# Fitting a helical minibinder to a nucleotidyltransferase domain

A tyrosine sits on one helix of this site, offering a ring for nonpolar contact and a hydroxyl for hydrogen bonding, with leucines and acidic residues nearby. It belongs to the target, a polymerase beta nucleotidyltransferase domain-containing protein from Carboxydocella. All structures and binding effects described here are inferred by computation, not observed.

The target sequence, possibly one domain of the protein: MSKESIYSLEDIKNKLEPIFRKFGLKRAAVFGSYARKEASMSSDVDLLVLLDDTFELEKYLKFEAAVKRALKKNVDILEYRCINPVMRDDILKEAIEIYGNKRQENTPGNS

The starting minibinder, 71 residues in three helices: QSKERERIYRRLLLRLFLVAKEYKKEAASGEGELEEALIEELESIYEEFESNGFSDEDFIEAINEVARLLQ

A model of the two together, with the target as the first chain:
Amino acid sequence: MSKESIYSLEDIKNKLEPIFRKFGLKRAAVFGSYARKEASMSSDVDLLVLLDDTFELEKYLKFEAAVKRALKKNVDILEYRCINPVMRDDILKEAIEIYGNKRQENTPGNS
Amino acid sequence: QSKERERIYRRLLLRLFLVAKEYKKEAASGEGELEEALIEELESIYEEFESNGFSDEDFIEAINEVARLLQ
């Protein structure tokens, strides 16, 4: 199938969760057109991530490559500390969390 | 000591890379206020470099490394 498919948020979560776990992310959310349910075949996936202090440049680049490979789409990764203050409220309002470190319970495939 | 110093440097290098990446995207969009916010983050990174005993030469080297990665 074409790598330009329009993923559901559940698809994105399922594809990326193993990667988030492997790299030890604290939190991750989708924002932008995917979060607003306005994505087209050409839309980037916009990820907001919270990285812990184990991340350094090499680890981040491996993480970014793994994410892009898993989705086979353009992915725009924004780290929480780099959010433009002017747009911060808007981004955070629309963001839909897909991964968190709140000691997640099992989320069987009944979403 | 030198292990911790190197770890701190690599973390700061990541922060610098992420700021530069966002700056490159915002410069393409033409949003002036975004540049100011990124400058403030850059200043914060430099202060952390300084507070951890890194020289100005270390900071310049970090900038050059990031620039090469972002092309």
């Amino acid at each position: 199938m074409s790598k330009e498919s329009i993923y559901s948020l559940e698809d994105i979560k399922n594809k990326l969760e193993p990667i988030f776990r492997k790299f030890g992310l604290k939190r991750a959310a989708v924002f932008g057109s995917y979060a607003r349910k306005e994505a087209s075949m050409s839309s980037d996936v916009d990820l907001l991530v919270l990285l812990d202090d184990t991340f350094e440049l090499e680890k981040y680049l491996k993480f970014e490559a793994a994410v892009k490979r898993a989705l086979k789409k353009n992915v725009d990764i924004l780290e929480y500390r780099c959010i433009n203050p002017v747009m911060r409220d808007d981004i955070l309002k629309e963001a839909i969390e897909i991964y968190g470190n709140k000691r997640q319970e099992n989320t069987p495939g009944n979403s | 000591q030198s292990k911790e110093r190197e770890r701190i440097y690599r973390r700061l290098l990541l922060r610098l890379f992420l700021v530069a990446k966002e700056y490159k995207k915002e410069a393409a969009s033409g949003e002036g206020e975004l540049e100011e916010a990124l400058i403030e983050e850059l200043e914060s990174i430099y202060e952390e470099f300084e507070s951890n005993g890194f020289s100005d030469e270390d900071f310049i080297e970090a900038i050059n490394e990031v620039a090469r990665l972002l092309q």

The binder's first helix lies across that tyrosine, Y60, and its second reaches the target's N84, P85 and V86. Every swap is in the binder, and each candidate is built on the best design so far and compared with it.

## L14->V + L34->R

Binder L14, on the first helix, rests against target F55, E56, L57 and Y60, while L34, on the second, meets target N84. Predicted binding drops sharply, and no reliable placement emerges. Valine may be too short for this largely nonpolar patch, though the new arginine could also be responsible.

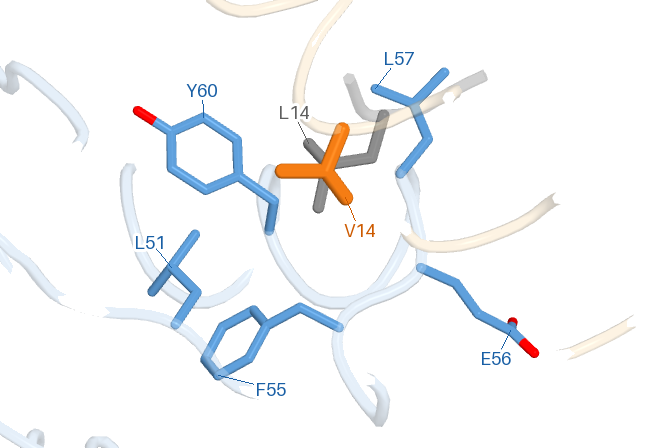
L14->V beside target F55, E56, L57 and Y60, with the old side chain gray, the new one orange and target residues blue. Here and below, any dashes link polar atoms that lie close in one sampled model; the text goes by what most predictions agree on, which may be fewer bonds.

## F17->I + E22->D

On the first helix, F17 covers target L57, Y60 and L61, and E22 touches target L78 near the like-charged D76. Modelled engagement is greatly reduced, leaving the binder's position uncertain. Isoleucine gives up a broad aromatic face and aspartate keeps the negative charge, so either could contribute.

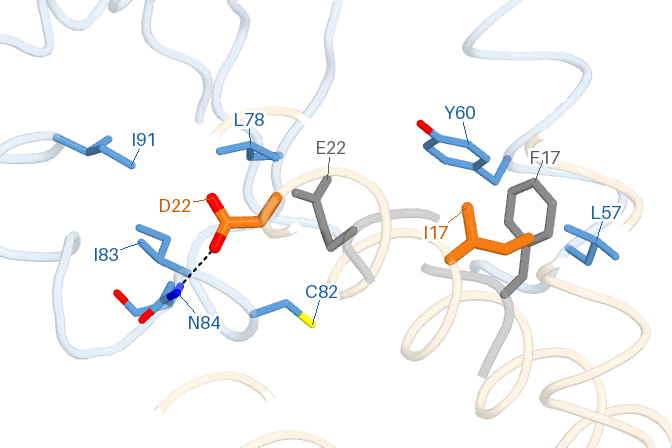
F17->I + E22->D near target L57, Y60 and L78.

## R11->G + L14->F + E22->L

Binder R11 lies against target D53, L14 occupies the patch beside target Y60, and E22 meets target L78. With these swaps, the predicted association deteriorates badly and no dependable complex forms. Glycine may loosen the helix, or phenylalanine may crowd a space that fits leucine.

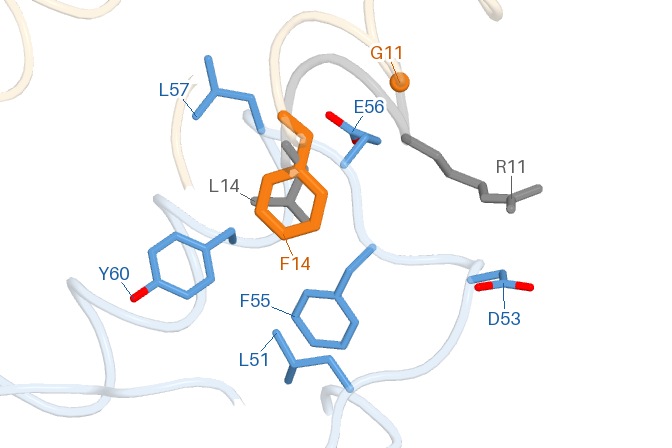
R11->G + L14->F with target D53, F55, L57 and Y60.

## R11->H + K21->D

Binder R11 contacts target D53. Farther along the helix, K21 hydrogen-bonds to target Y60 and forms a salt bridge with target E64. Binding falls steeply in the model, which cannot settle on an arrangement. A plausible cause is that aspartate puts a negative charge where lysine paired with an acid.

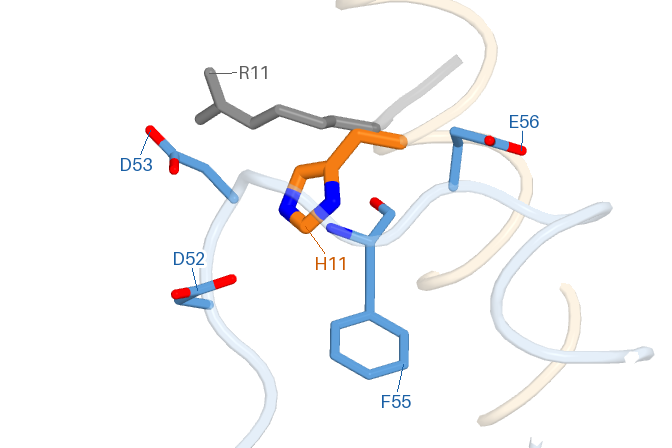
R11->H beside target D52, D53, F55 and E56.

## L18->F + E41->Q

Binder L18 sits against target Y60 and E79, and E41, on the second helix, grazes target R81. Predicted engagement improves, and both swaps are carried forward.

F18 keeps the leucine's partners and also reaches target L51 and C82, suggesting that the ring fills space leucine left open. Q41 brushes target C82, I83 and P85. Elsewhere, binder R10 gains a salt bridge to target E56, while F17 loses touch with target L61.

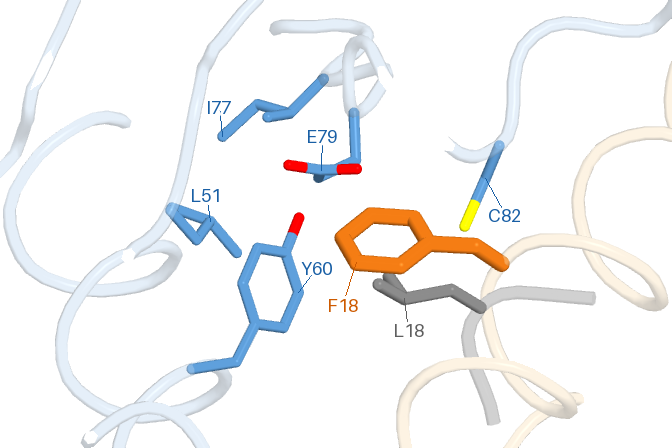
L18->F among target L51, Y60, E79 and C82.

## R10->M + E26->H + S51->A

Binder R10 pairs with target E56, E26 touches target M87, and S51 has no lasting contact. The modelled association weakens. The binder docks differently, with M10 against target L78, I83, N84 and M87, and neither H26 nor A51 engaged. Because the whole binder moves, the result says little about methionine in the original location.

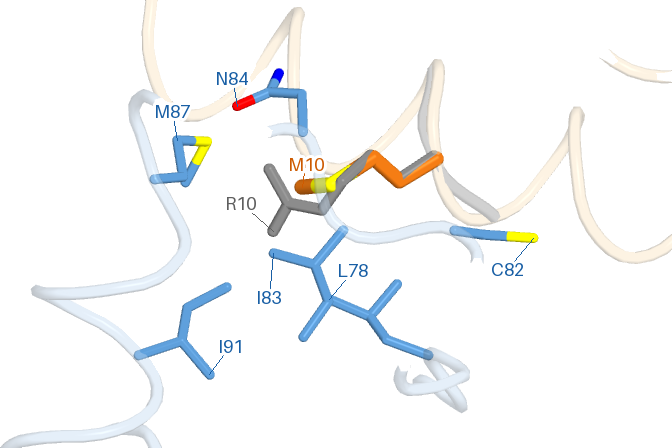
R10->M in superimposed designs, with target L78, I83, N84 and M87.

## L14->Y + F18->L + L69->F

Binder L14 and F18 both touch target Y60, and L69, on the third helix, meets target L57. Predicted binding drops heavily, with no trustworthy placement. Leucine at 18 was compatible with docking in the starting design, so suspicion falls more on the bulky Y14, although F69 is not cleared.

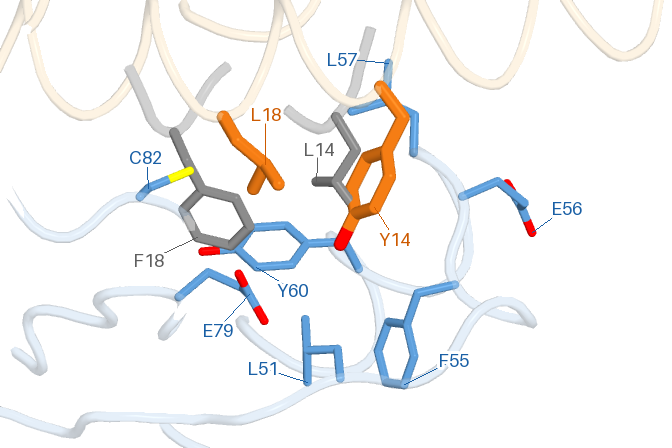
L14->Y + F18->L with target L51, F55, L57, Y60 and C82.

## R11->V + E26->H + L34->F

Binder R11 forms a salt bridge with target D53 and touches E56. Binder E26 meets target M87, and L34 only skims target N84. Computed engagement improves, and all three swaps are kept.

F34 spreads over target N84, V86 and M87, with a backbone hydrogen bond to N84. V11 retains the contact with target E56, and H26 has no steady partner. The ring's wider coverage may outweigh the lost salt bridge, but no swap is tested alone.

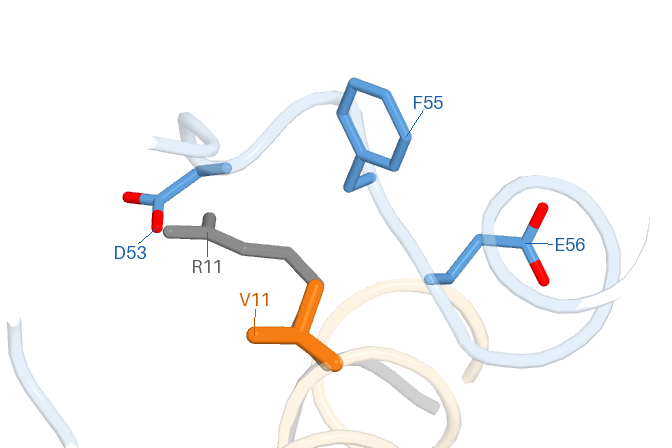
R11->V beside target D53, F55 and E56.

## F18->A + E33->W

Binder F18 contacts target L51, Y60, E79 and C82, while E33, on the second helix, grazes target V86. The predicted association deteriorates greatly. A18 reaches only C82. W33 lies against target V86 and M87, and binder K21 regains its hydrogen bond to target Y60, but these gains apparently cannot make up for the missing ring.

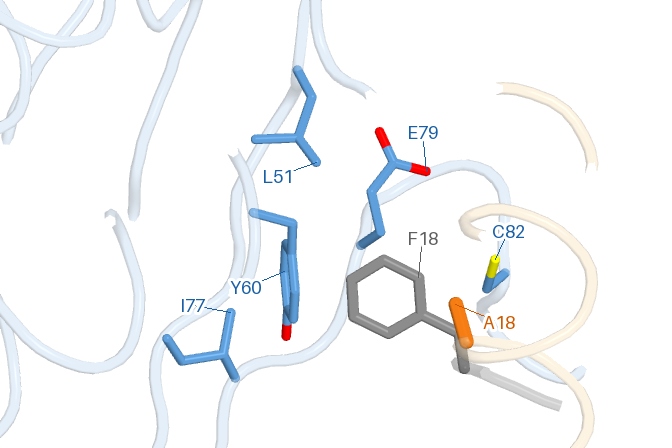
F18->A among target L51, Y60, E79 and C82.

## L13->V + F18->I + L69->F

Binder L13 and L69 both lean on target L57, and F18 extends to target L51. Binding declines in the model.

I18 holds target Y60, E79 and C82 but falls short of L51, and V13 only brushes target L57. Binder R10 loses its bonds to target E56 and L57, and K21 its bond to the target's I77 backbone. These losses seem to outweigh added contacts, including those of F69 and F17 with target L61.

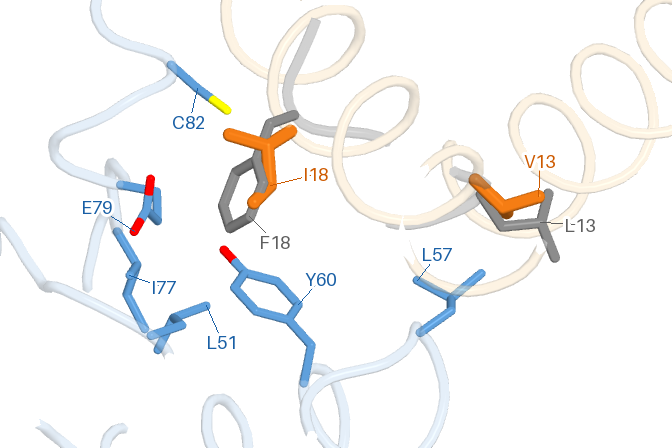
L13->V + F18->I with target L51, L57, Y60 and C82.

## R10->L + L14->A + K21->M

Binder R10 bonds to target E56 and the L57 backbone, L14 lies beside target F55, and K21 hydrogen-bonds to the target's I77 backbone. Modelled engagement is severely reduced, and no convincing placement remains. Alanine would leave a hollow at 14, and neither new side chain at 10 or 21 can replace the charged group it displaces.

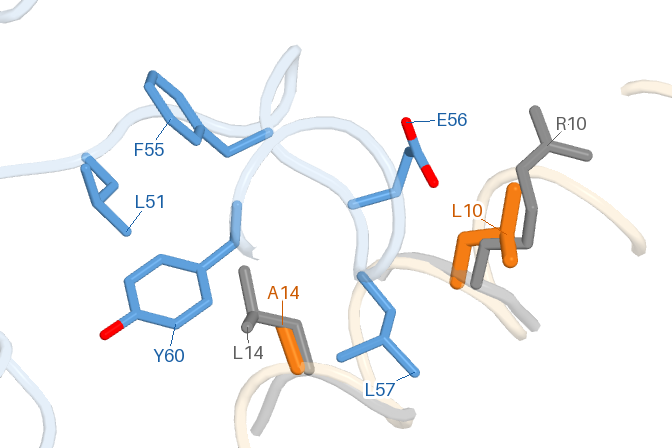
R10->L + L14->A in superimposed designs, with target F55, E56, L57 and Y60.

## V11->L + F17->Q + F18->M

Binder V11 touches target E56, while F17 and F18 both press against target Y60. With this set, the predicted association weakens greatly. Q17 keeps target L57 but loses Y60, M18 misses target L51, and L11 merely skims target D53 and F55. Removing both rings probably leaves the tyrosine's surroundings poorly filled.

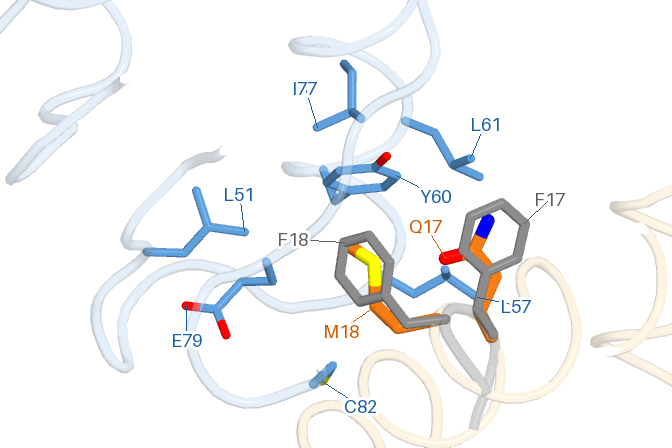
F17->Q + F18->M with target L51, L57, Y60 and C82.

## E22->Q + L38->V

Binder E22 touches target L78 close to the acidic D76, and L38, on the second helix, grazes target N84. Predicted binding rises, and both swaps are carried forward.

Q22 contacts target L78 and I83 and hydrogen-bonds to the backbone of C82 and N84. The amide likely helps by removing repulsion and supplying a hydrogen-bond donor, since V38 still only grazes N84. Binder F18, K21 and K25 also gain contacts with target L78, Y60 and D76, respectively.

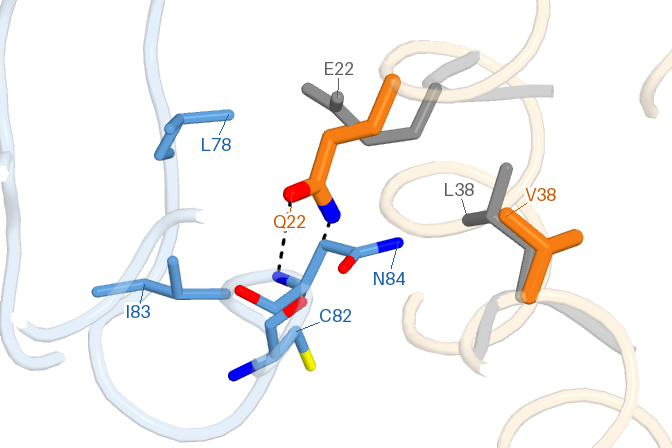
E22->Q + L38->V near target L78, C82, I83 and N84.

## R5->L + F17->Y + G32->E

Binder F17 rests on target L57 and Y60, whereas R5 and G32 have no lasting target contact. Computed engagement is comparable to the best design so far, which stays in place. Y17 keeps the same partners, and L5 and E32 find none. Position 17 appears to accept a hydroxyl when the ring remains.

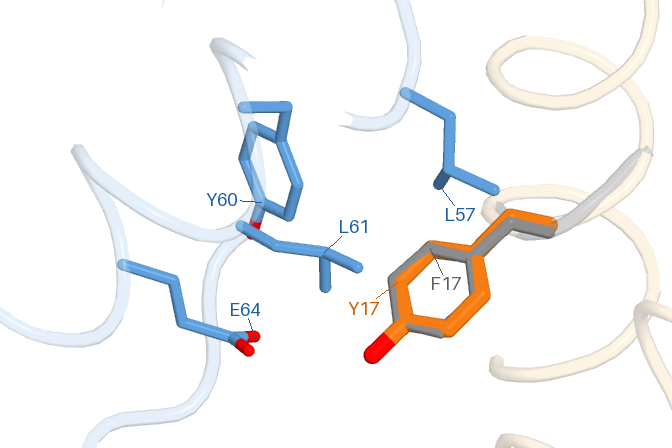
F17->Y beside target L57, Y60, L61 and E64.

## R15->E + E31->F + A37->H

Binder R15 skims target C82, the loop residue E31 skims target V86, and A37 sits against target P85. The modelled association holds, and the swaps are not kept. H37 still meets P85, E15 and F31 have no steady partners, and F18 loses target L78. The three swapped positions seem to be tolerant edges of the interface.

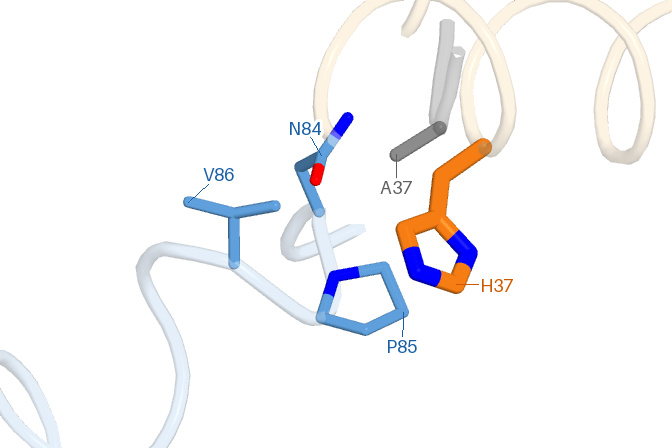
A37->H beside target N84, P85 and V86.

## R7->H + A67->E

Binder R7, early in the first helix, grazes target D53, and A67, on the third, makes no regular contact. Predicted binding holds steady, so the best design so far is unchanged. H7 meets target E56, E67 stays unengaged, and F18 loses target L78. These small changes may offset one another.

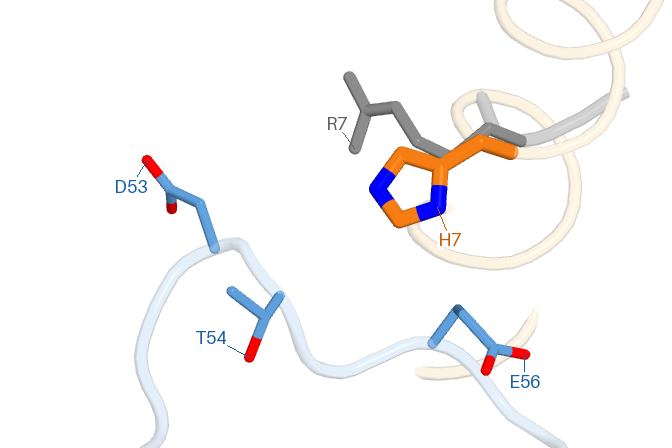
R7->H near target D53, T54 and E56.

## R10->W + L14->E + F17->L

Binder R10 bonds to target E56 and L57, while L14 and F17 share target L57 and Y60. Modelled engagement is much reduced, with no credible docking. Glutamate at 14 would put a charge on a largely nonpolar patch beside the target's acidic E56. The bulky tryptophan and the lost ring at 17 could add to the cost.

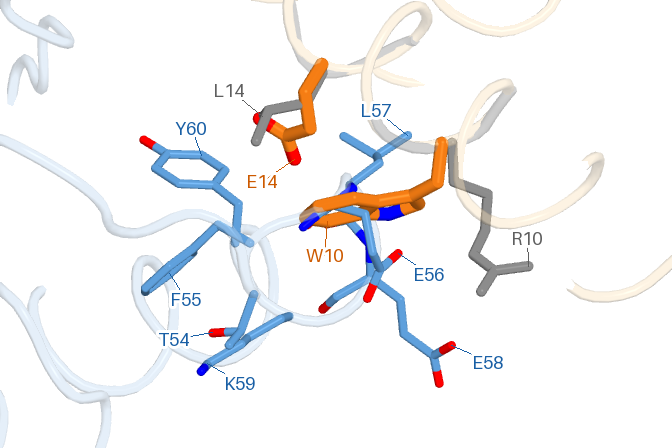
R10->W + L14->E in superimposed designs, with target F55, E56, L57 and Y60.

## L13->Y + Q41->M

Binder L13 touches target L57, and Q41 hydrogen-bonds to the target's C82 backbone beside P85. The predicted association deteriorates sharply.

M41 lies against target C82, N84 and P85 but lacks the hydrogen bond. Y13 still meets target L57, yet binder R10 loses its bonds to target E56 and L57, and V11 leaves E56. The larger ring may displace this end of the helix.

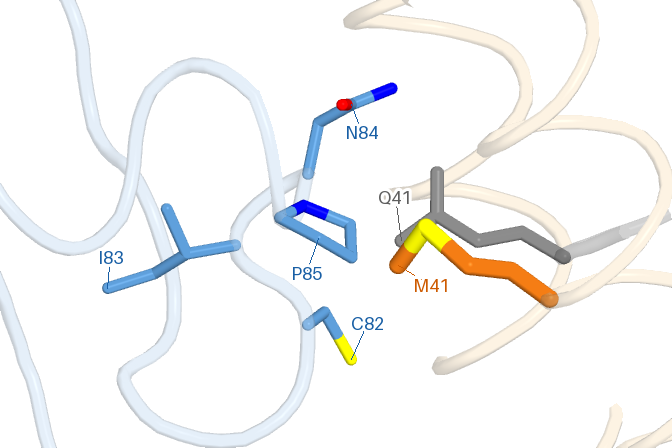
Q41->M beside target C82, I83, N84 and P85.

## R10->M + L13->A + R15->K

Binder R10 has a salt bridge to target E56 and a backbone hydrogen bond to L57. Binder L13 also meets target L57, and R15 grazes target C82. Binding rises in the model, and all three swaps are kept.

M10 lies along target E56, L57 and E58 and preserves the backbone bond. A13 still touches L57, K15 still grazes C82, and binder F17 recovers target L61. Methionine at 10 earlier accompanied a weaker prediction, so its value seems to depend on context, perhaps on the room that alanine leaves at 13.

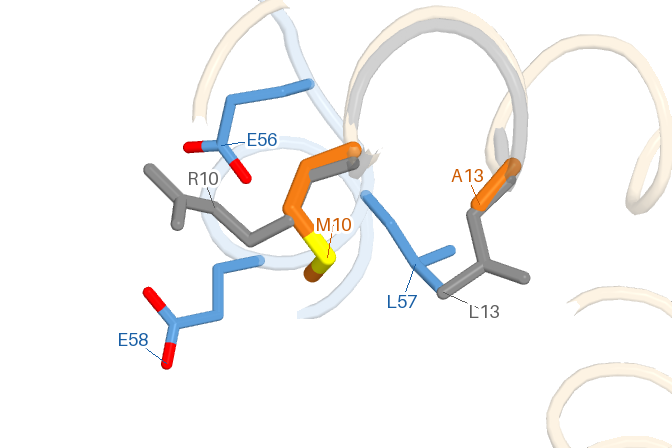
R10->M + L13->A with target E56, L57 and E58.

## What the predictions favor

That candidate is the best overall, with a confidently modelled interface and far better predicted binding than the start.

Its sequence: QSKERERIYMVLALKLFFVAKQYKKHAASGEGEFEEAVIEQLESIYEEFESNGFSDEDFIEAINEVARLLQ

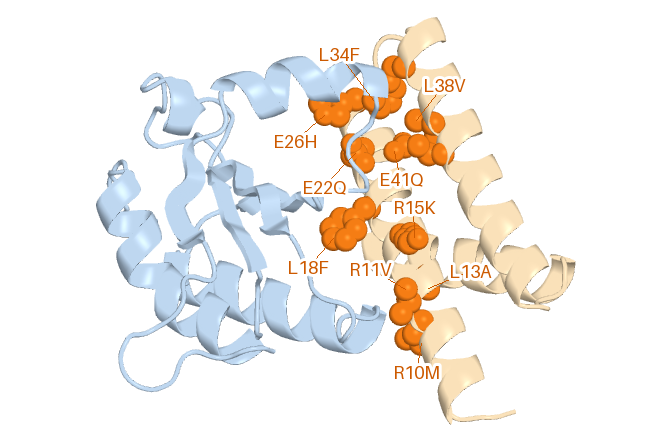
The whole final complex, with the target pale blue, the binder pale orange and side chains that differ from the start as orange spheres.

The predictions favor a nonpolar core on the binder's first helix around target L57 and Y60. Position 14 is best left as leucine, since every candidate with a smaller, aromatic or charged replacement loses a reliable placement, though always alongside other swaps. Position 17 suits phenylalanine or tyrosine. Position 18 suits phenylalanine, the only residue tried there that reaches target L51.

Around this core, the models favor polar groups matched to their partners. Binder K21 serves target Y60, E64 and the I77 backbone, and K25 pairs with target D46 and D76. Neutral amides at 22 and 41 bond to the target's backbone at C82, with Q22 also reaching N84. Binder F34 covers target N84 and M87, and M10 with a small A13 fits against target L57. Positions 5, 7, 15, 31, 32, 37 and 67 appear tolerant.

The predictions argue against changing L14, removing the ring at 17 or 18, and placing acids at 21 or 22 near this acidic surface. Less certainly, they also discourage adding bulk at 13 or giving up the amide at 41.